# Side-chain substitutions in a minibinder against an Acidobacteriaceae oxidoreductase

The target is a pyridine nucleotide-disulphide oxidoreductase from Acidobacteriaceae, and the binder is a 69-residue helical minibinder.

Target sequence: MSAFSSLLRTDVLVIGGGPAGLAAAIALRQRGVDVTVVEARPASIDKACGEGLMPEALTALERLGILLDARDGVPFRGIHFEDVKTRVEAVFPSRPGLGVRRLRLHERLRARAEEVGAHLLWETRCQLAGPQSALVNGEEIRFRVLVGADGQASQVRAWAGLDACRVDRVRYGFRRHYQIEPWTDRVEVHWAERGQLYITPVAEDCVCVAFVGREPMREDEPWQPHFPWVEERIGNAAECSVPRGALSATRVLREVERGSSVALLGDAAGSVDAVTGEGLAGCFQQAEALAAAVVSNDLEAYASTHRAISRLPHRMAALLLLMDRYPALQQRALQALAARPHLFEELLAVHVGERGLPRFALERGPQLCLGLLMASSY

Starting binder: MTLYEAYERAKENLEGYEELLRFIMTYTEDEFTDAMNELPEDKKIDLFEVILYGPGGNIESLAEFLLEN

The predicted pose of the binder on its target:
């Protein structure tokens, strides 16, 4: 056993080197805070997701000092909704989103974290020992603040006693990539009884296809029988990645911090269902709030801001998940938006944080409500 | 009955909520817009949220109504 003549120290210890942990590290370093990130996996982390970065996520990344462009992915101008009968499209009000492979996004976050001087320990196990100490590969490290960014099954959350949830629900998904030139400059969300199919352009010759539904999926679960109109477009294109499964969680914790010494971020802190596409945007914004709260030594302020950032995404997700559960609502919603395309554009502006929900309600609420009530289901 | 009266009853229970939705469906777009404009702004916003998120936050209320109507 090594003598304890000296102790490793960091002001903030971050457990988890995914996008959340790296974003926290960058935001902390931008404020001069000494940070060490510990991750058990190698420095190249892939995870199943739809791979579409919404405009708000890009804006948050720019504040972290990461400017993504055409070398990183494929821009998409807006969102396309389609079911068996109806299609509607809307463009983002100010800037496009970007379809970016998860591995590429992680690579850019890692590079930026290294650039700003975060200490990144890959392939490294961490065992929590006390309120302000841990064993990192058997050596003690001391810290002031612990950040749990270690995913849906967070050890930090369990260790801190922060498991209590107000809402805890999941859906199931599989993501694939097809080698095909994208036919669309939108993220497409296709609606069927079994679930939703997301199409995101991610390269000149590649689309990401994510199938998400309420029932568990087998690894070989075919999406094609449920979306024949998409099957026609993809045709015989070859799959160009290993399919990956994931849970799409709706999880709202009662608390995301404890004692101004432990905070949770990313999936460790809860999540909004992937139906909104806003998980990473919220995560990056929450990372900035966390870093500010660490500097002010007031993680209760972080918890308050975390809830505020999550509120609109959860409200939007709740409505979209009702469309998943109730075909009559889904069919009426698409018809209402198709009849008045400006509604979809303005609702999309609310979704990405460029228009206030109260102002939308005042100016367009009557049209949307009446459109839903008077439309027909098929 | 007025839109305001229907809105107040909708906040009390599910029966009142469904009555509100049926009442709204009797309007033309112009009539509904005019009726909405007679409400204070905070009541317009609240009505929008009640219609979409249901009485007492029961978010399934609208979808269940639409299944039957």
């Amino acid at each position: 056993m090594s003598a304890f003549s000296s102790l490793l120290r960091t002001d903030v210890l971050v457990i988890g080197g995914g996008p959340a942990g790296l974003a926290a590290a960058i935001a902390l370093r931008q404020r001069g805070v000494d940070v060490t990130v510990v991750e058990a996996r190698p420095a190249s982390i892939d995870k199943a997701c739809g791979e579409g970065l919404m405009p708000e996520a890009l804006t948050a990344l720019e504040r972290l000092g990461i400017l993504l462009d055409a070398r990183d992915g494929v821009p998409f101008r807006g969102i396309h909704f389609e079911d068996v009968k109806t299609r509607v499209e809307a463009v983002f009000p100010s800037r496009p989103g970007l379809g970016v492979r998860r591995l590429r996004l992680h690579e850019r976050l890692r590079a930026r974290a290294e650039e700003v001087g975060a200490h990144l320990l890959w392939e490294t196990r961490c065992q929590l020992a006390g309120p302000q100490s841990a064993l990192v590969n058997g050596e003690e490290i001391r810290f002031r603040v612990l950040v749990g960014a270690d995913g849906q099954a967070s050890q930090v959350r369990a260790w801190a006693g922060l498991d209590a949830c107000r809402v805890d629900r999941v859906r199931y998904g599989f993501r694939r990539h097809y080698q095909i030139e994208p036919w669309t400059d939108r993220v497409e969300v296709h609606w069927a009884e079994r679930g939703q199919l997301y199409i995101t352009p991610v390269a000149e010759d590649c689309v990401c296809v994510a199938f998400v539904g309420r029932e568990p999926m087998r690894e070989d679960e075919p999406w094609q029988p449920h979306f024949p109109w998409v099957e026609e477009r993809i045709g015989n294109a070859a799959e160009c990645s290993v399919p990956r499964g994931a849970l799409s969680a709706t999880r709202v914790l009662r608390e995301v911090e404890r004692g101004s010494s432990v905070a949770l971020l990313g999936d460790a802190a809860g999540s909004v269902d992937a139906v909104t596409g806003e998980g990473l945007a919220g995560c990056f914004q929450q990372a900035e709030a966390l870093a500010a709260a660490v500097v002010s030594n007031d993680l209760e302020a972080y918890a308050s801001t975390h809830r505020a950032i999550s509120r609109l995404p959860h409200r939007m997700a709740a409505l979209l998940l009702l469309m998943d559960r109730y075909p009559a609502l889904q069919q009426r919603a698409l018809q209402a938006l198709a009849a008045r395309p400006h509604l979809f554009e303005e609702l999309l502006a609310v979704h990405v944080g460029e228009r206030g929900l109260p102002r939308f309600a005042l100016e367009r609420g009557p049209q949307l409500c009446l459109g839903l009530l008077m439309a027909s289901s098929y | 009955m007025t839109l305001y009266e229907a809105y107040e009853r909708a906040k009390e229970n599910l029966e009142g909520y469904e009555e509100l939705l049926r009442f709204i469906m009797t309007y033309t777009e112009d009539e509904f817009t005019d009726a909405m404009n007679e409400l204070p702004e905070d009541k317009k916003i609240d009505l929008f949220e009640v219609i979409l998120y249901g009485p007492g936050g029961n978010i399934e209320s609208l979808a269940e109504f639409l299944l039957e109507n």

The site is a mostly helical surface near the target's C-terminus, between R315 and M374, where leucines and other nonpolar residues lie alongside several arginines. None of these binders has been made or tested, so every structure and outcome is a prediction.

Each round modifies the baseline, meaning the best design so far, and is compared with it. All substitutions are in the binder.

## Round 1: I59L

Binder I59 sits in the loop before helix 5 and rests against target L322. With I59L in place, the binder is predicted to underperform the baseline, so isoleucine stays.

The leucine reaches target L319 as well as L322, but binder I45 loses target P358, and binder F48 loses target F360 and L368. In this background, the differently branched side chain may disturb how helix 4 sits.

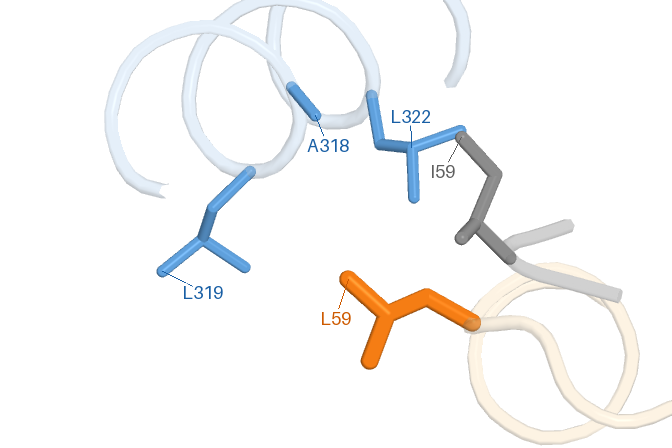
I59L beside target A318, L319 and L322, with the old side chain in gray, the new one in orange and target residues in blue. Each close-up shows one of several predicted models, with close polar atoms joined by dashes; the text follows the consensus of the predictions, so the two can differ.

## Round 2: L21Y+I45Y

Binder L21 in helix 2 touches target L373, while I45 in helix 4 lies against target P358 and L362. For the L21Y+I45Y variant, predicted affinity is far lower than the baseline's, and the pair is dropped.

No reliable binding pose emerges. Tyrosine may be too bulky or polar for these aliphatic contacts, but neither substitution can be singled out.

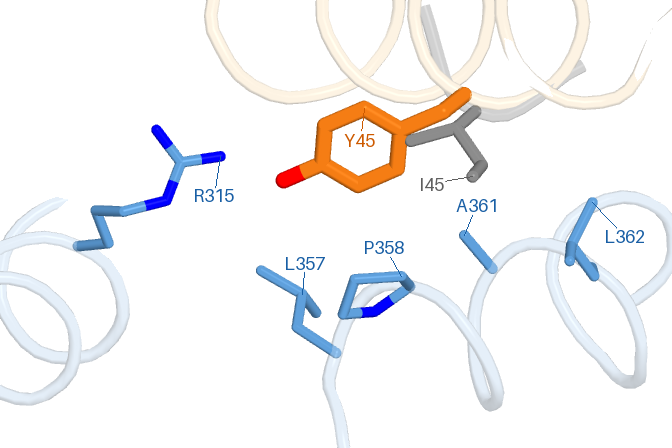
I45Y with target R315, L357, P358, A361 and L362.

## Round 3: Y53D

Binder Y53 in helix 4 leans on target R315 and L319 and hydrogen-bonds to the R315 backbone. Relative to the baseline, Y53D gives a roughly equivalent binder in the prediction, and it is not kept.

The aspartate forms a salt bridge with target R315, while binder E49 loses its own bridge to that arginine. Binder E64 also picks up target Y326. Trading one salt bridge for another plausibly leaves little net change.

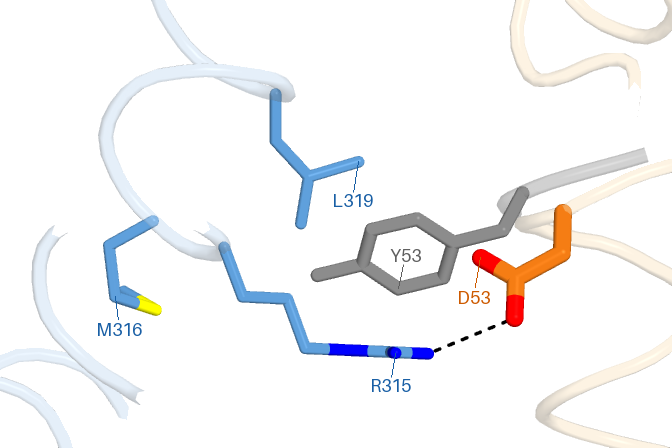
Y53D near target R315, M316 and L319.

## Round 4: K44R

Binder K44 in helix 4 lies against target L362. Given K44R, the variant is expected to surpass the baseline in binding by a wide margin, and it becomes the new baseline.

The arginine touches the same target leucine, so the contacts do not explain the gain. Its broad guanidinium group might cover L362 better or help stabilize the helix, but that is conjecture.

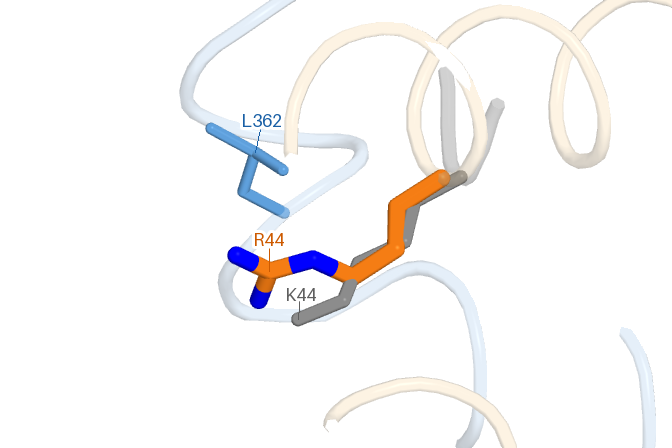
K44R next to target L362.

## Round 5: L62F

Binder L62 in helix 5 only grazes target L372 and L373. With L62F, predicted binding deteriorates versus the baseline, so leucine stays.

The ring settles against target L372 and some contacts appear elsewhere, but binder F48 loses target F360, L368 and C369. The extra bulk seems to gain local contact at the expense of packing around F48.

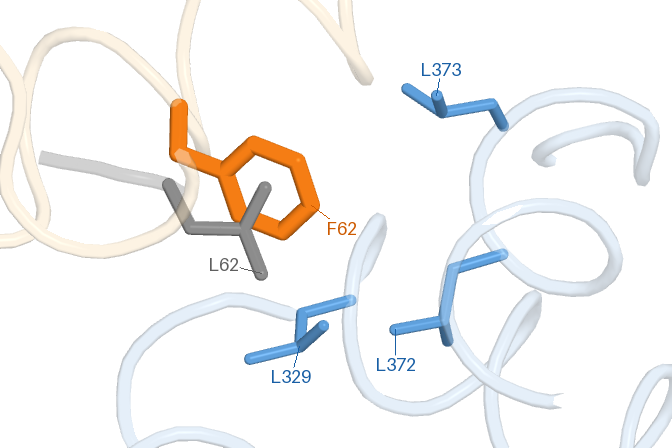
L62F with target L329, L372 and L373.

## Round 6: F32D

Binder F32 in helix 3 rests on target P366. All told, the F32D variant is predicted to bind far more weakly than the baseline and is set aside.

The variant cannot be placed on the target with confidence. A likely reason is that aspartate removes a ring suited to packing on proline and leaves a charge that is costly to bury.

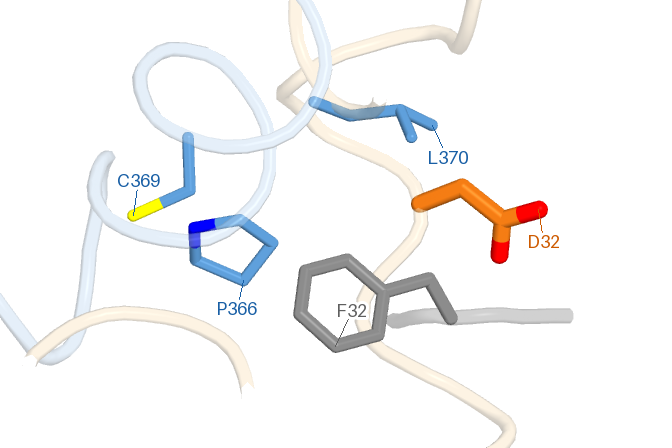
F32D, with the variant laid onto the earlier design's pose, near target P366, C369 and L370.

## Round 7: S61A+L67E

Both positions are in binder helix 5, where S61 has no persistent target contact and L67 touches target Y326. With S61A+L67E in place, the binder is predicted to outbind the baseline, and both substitutions join K44R.

E67 keeps target Y326, reaches A328 and hydrogen-bonds to the A328 backbone. The backbone of binder N69 gains a hydrogen bond to target R332. A61 still has no steady partner, though alanine generally favors helices. The new hydrogen bonds, a steadier helix or both could be responsible.

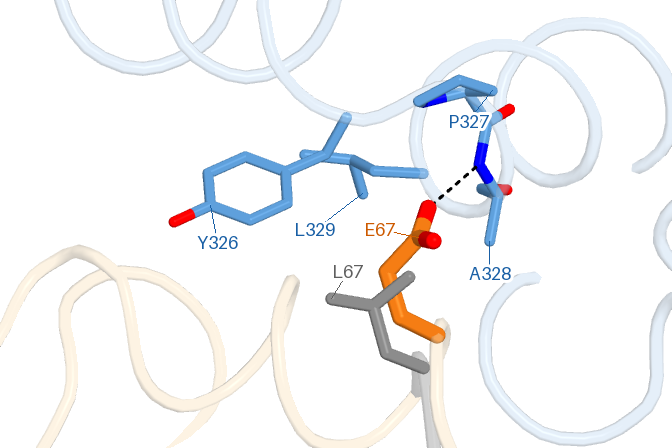
L67E beside target Y326, P327, A328 and L329.

## Round 8: F48S

Binder F48 in helix 4 nestles among target F360, A361, G365, L368 and C369. The F48S variant's computed affinity is far lower than the baseline's, so phenylalanine stays.

Serine hydrogen-bonds to the backbone of target A361 but is probably much too small to fill the ring's space. The losses also spread along the helix: binder I45 leaves target P358, and binder E49 and Y53 lose their polar links to target R315.

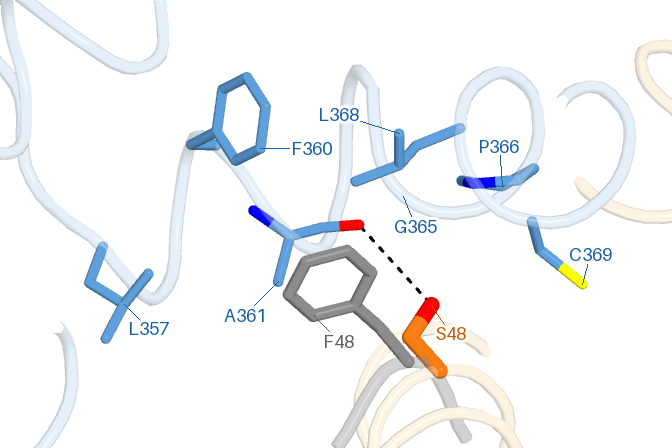
F48S among target L357, F360, A361, G365, P366, L368 and C369.

## Round 9: I45N

Binder I45 in helix 4 spans target P358 and L362. Relative to the baseline, I45N makes for a poorer predicted binder and is dropped.

Asparagine retains only target P358, and binder E41 also loses target L362. New contacts from binder I24 to target L370 and binder T33 to target P366 apparently do not compensate. A polar amide is probably a poor cover for this nonpolar patch.

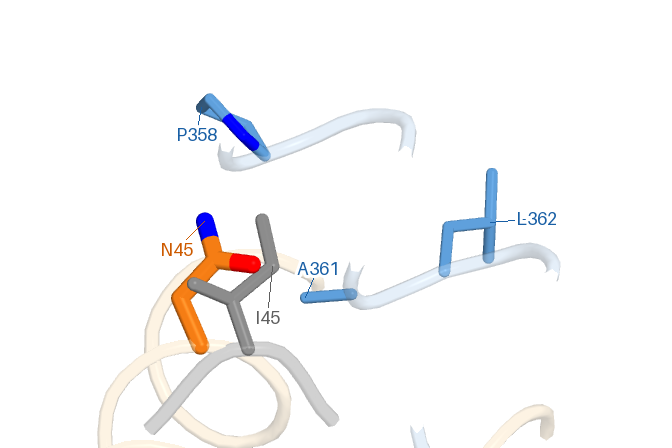
I45N near target P358, A361 and L362.

## Round 10: Y53F

Binder Y53 in helix 4 still contacts target R315 and L319, with a hydrogen bond to the R315 backbone. Given Y53F, the variant is expected to roughly equal the baseline in binding, and tyrosine is retained.

Phenylalanine preserves the packing without the hydrogen bond. Taken with Y53D, this suggests that the hydroxyl is dispensable and that the position can engage target R315 in different ways.

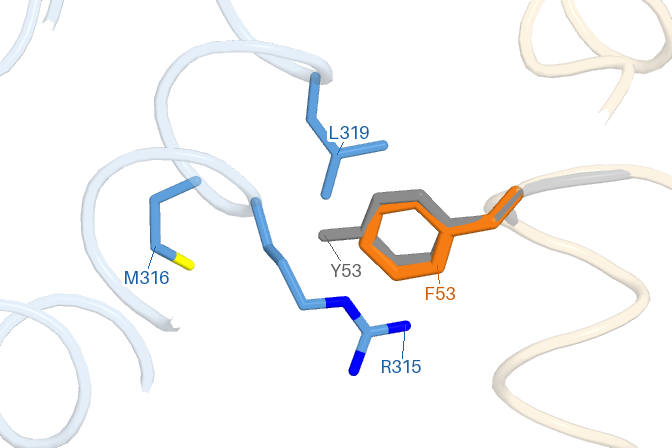
Y53F with target R315, M316 and L319.

## Round 11: M36F

Binder M36 in helix 3 touches target P366. With M36F, predicted binding improves over the baseline, and the substitution is carried forward.

Phenylalanine keeps target P366 and extends to L362. A broad, rigid ring probably covers the nonpolar surface between them better than flexible methionine does.

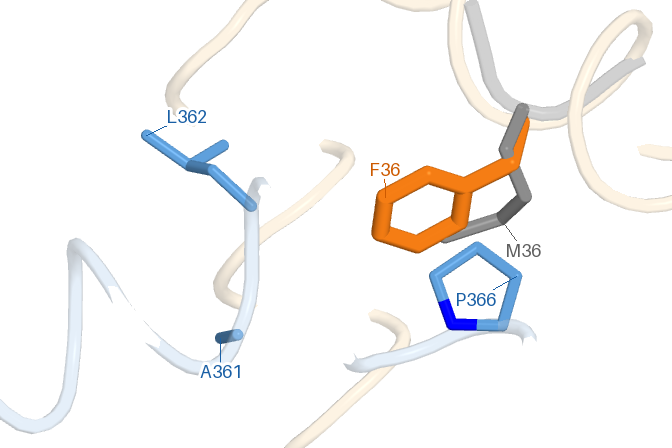
M36F beside target A361, L362 and P366.

## Round 12: M25V

Binder M25 in helix 2 lies against target L373 and M374. All told, the M25V variant is predicted to bind about as well as the baseline, which stays unchanged.

Valine reaches the same residues, although binder F65 loses target L373. A shorter hydrophobic side chain seems sufficient here.

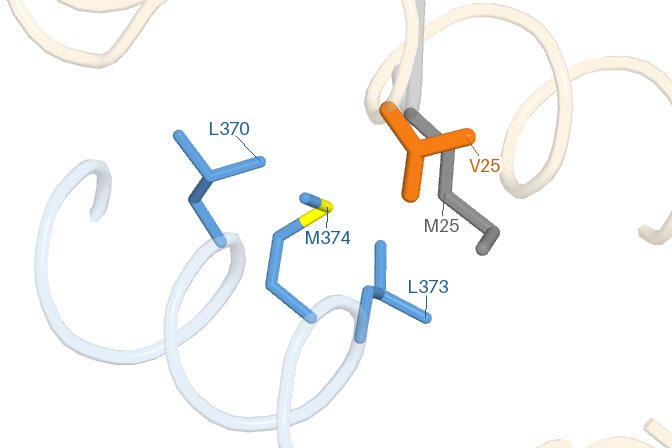
M25V near target L370, L373 and M374.

## Round 13: Y27F+I59L

Both are binder loop positions: in the current baseline, Y27 just brushes target L370 and I59 makes only slight contact with target L322. With Y27F+I59L in place, the modelled binder appears to match the baseline, and neither substitution is kept.

F27 remains marginal, while L59 packs against target A318 and L322. I59L alone is unfavorable in round 1, but here binder F48 keeps its contacts. The difference could come from Y27F or from the substitutions adopted since.

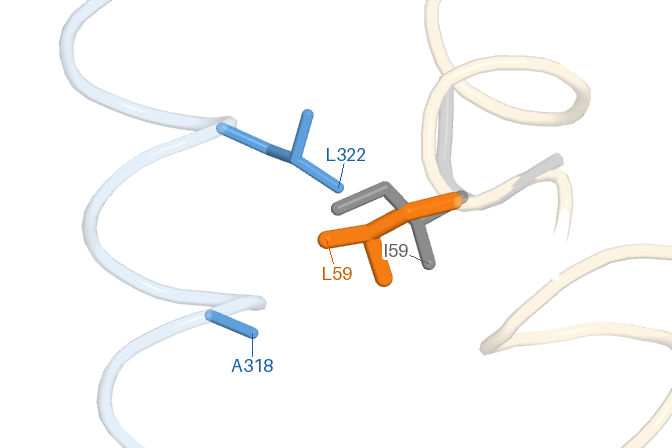
I59L with target A318 and L322.

## Round 14: L66E

Binder L66 in helix 5 sits among target L329, R332 and L373. For the L66E variant, predicted affinity is far below the baseline's, so leucine stays.

The binder shifts on the target, and the glutamate forms a salt bridge with target R169, outside the original site. Other new contacts form, but binder M25 loses target M374, binder F32 loses target P366, and binder Y53 loses its hydrogen bond to target R315. The leucine's largely nonpolar niche probably cannot accommodate a charge.

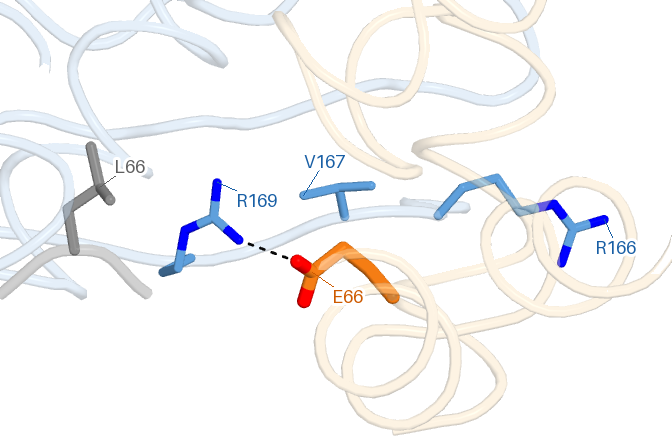
L66E, with the old binder laid onto the new pose, near target R166, V167 and R169.

## Round 15: L66D

The same binder leucine, which contacts target L329, R332 and L373, now becomes aspartate. Relative to the baseline, L66D gives a far poorer predicted binder and is dropped.

The pose moves again, and D66 finds no steady partner. Binder E60 loses its hydrogen bond and packing with target Y326, and binder A63 loses target L329. Both acidic variants suggest that this position needs hydrophobic packing, despite the nearby target R332.

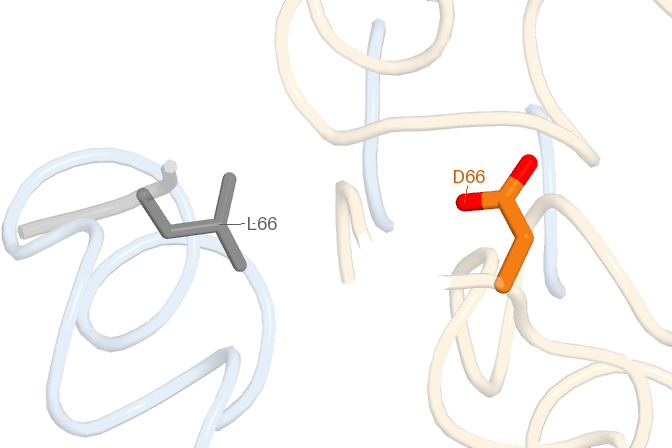
L66D, with the old binder laid onto the new pose and no target residue close enough to be drawn.

## The best design and what the target wants

The best design overall is K44R+S61A+L67E+M36F. It is predicted to bind far better than the start, and its interface is modelled with confidence.

Final binder: MTLYEAYERAKENLEGYEELLRFIMTYTEDEFTDAFNELPEDKRIDLFEVILYGPGGNIEALAEFLEEN

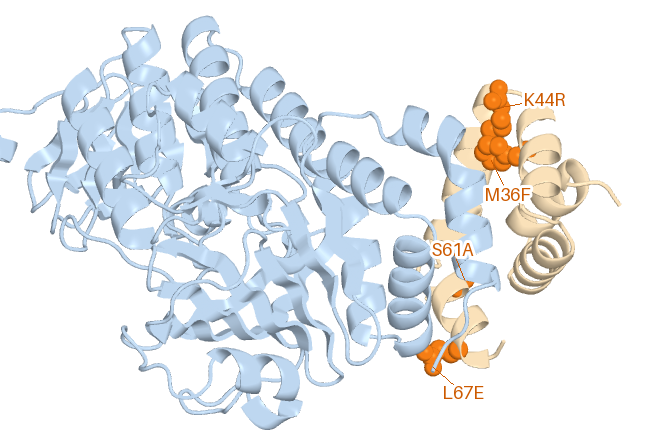
The whole final complex, with the target in pale blue, the binder in pale orange and the side chains that differ from the start as orange spheres.

The predictions favor a hydrophobic core at the interface. Binder F48 fills the space around target A361 and G365, binder F32 and F36 cover target P366, binder I45 spans target P358 and L362, and binder L66 meets target L329 and L373. That means aromatic rings at binder positions 32, 36 and 48, and aliphatic side chains at 45 and 66.

Around that core, they favor arginine over lysine at binder position 44, and glutamate at 67 together with alanine at 61. Binder E29, E49 and E60 pair with target R340, R315 and R325, respectively, though no round substitutes them. Binder position 53 tolerates phenylalanine or aspartate, and 25 tolerates valine.

The predictions argue against acids at binder positions 32 and 66, small polar residues at 45 and 48, phenylalanine at 62, and paired tyrosines at 21 and 45. They also suggest that a new salt bridge or hydrogen bond is a poor trade on this target when it costs core packing.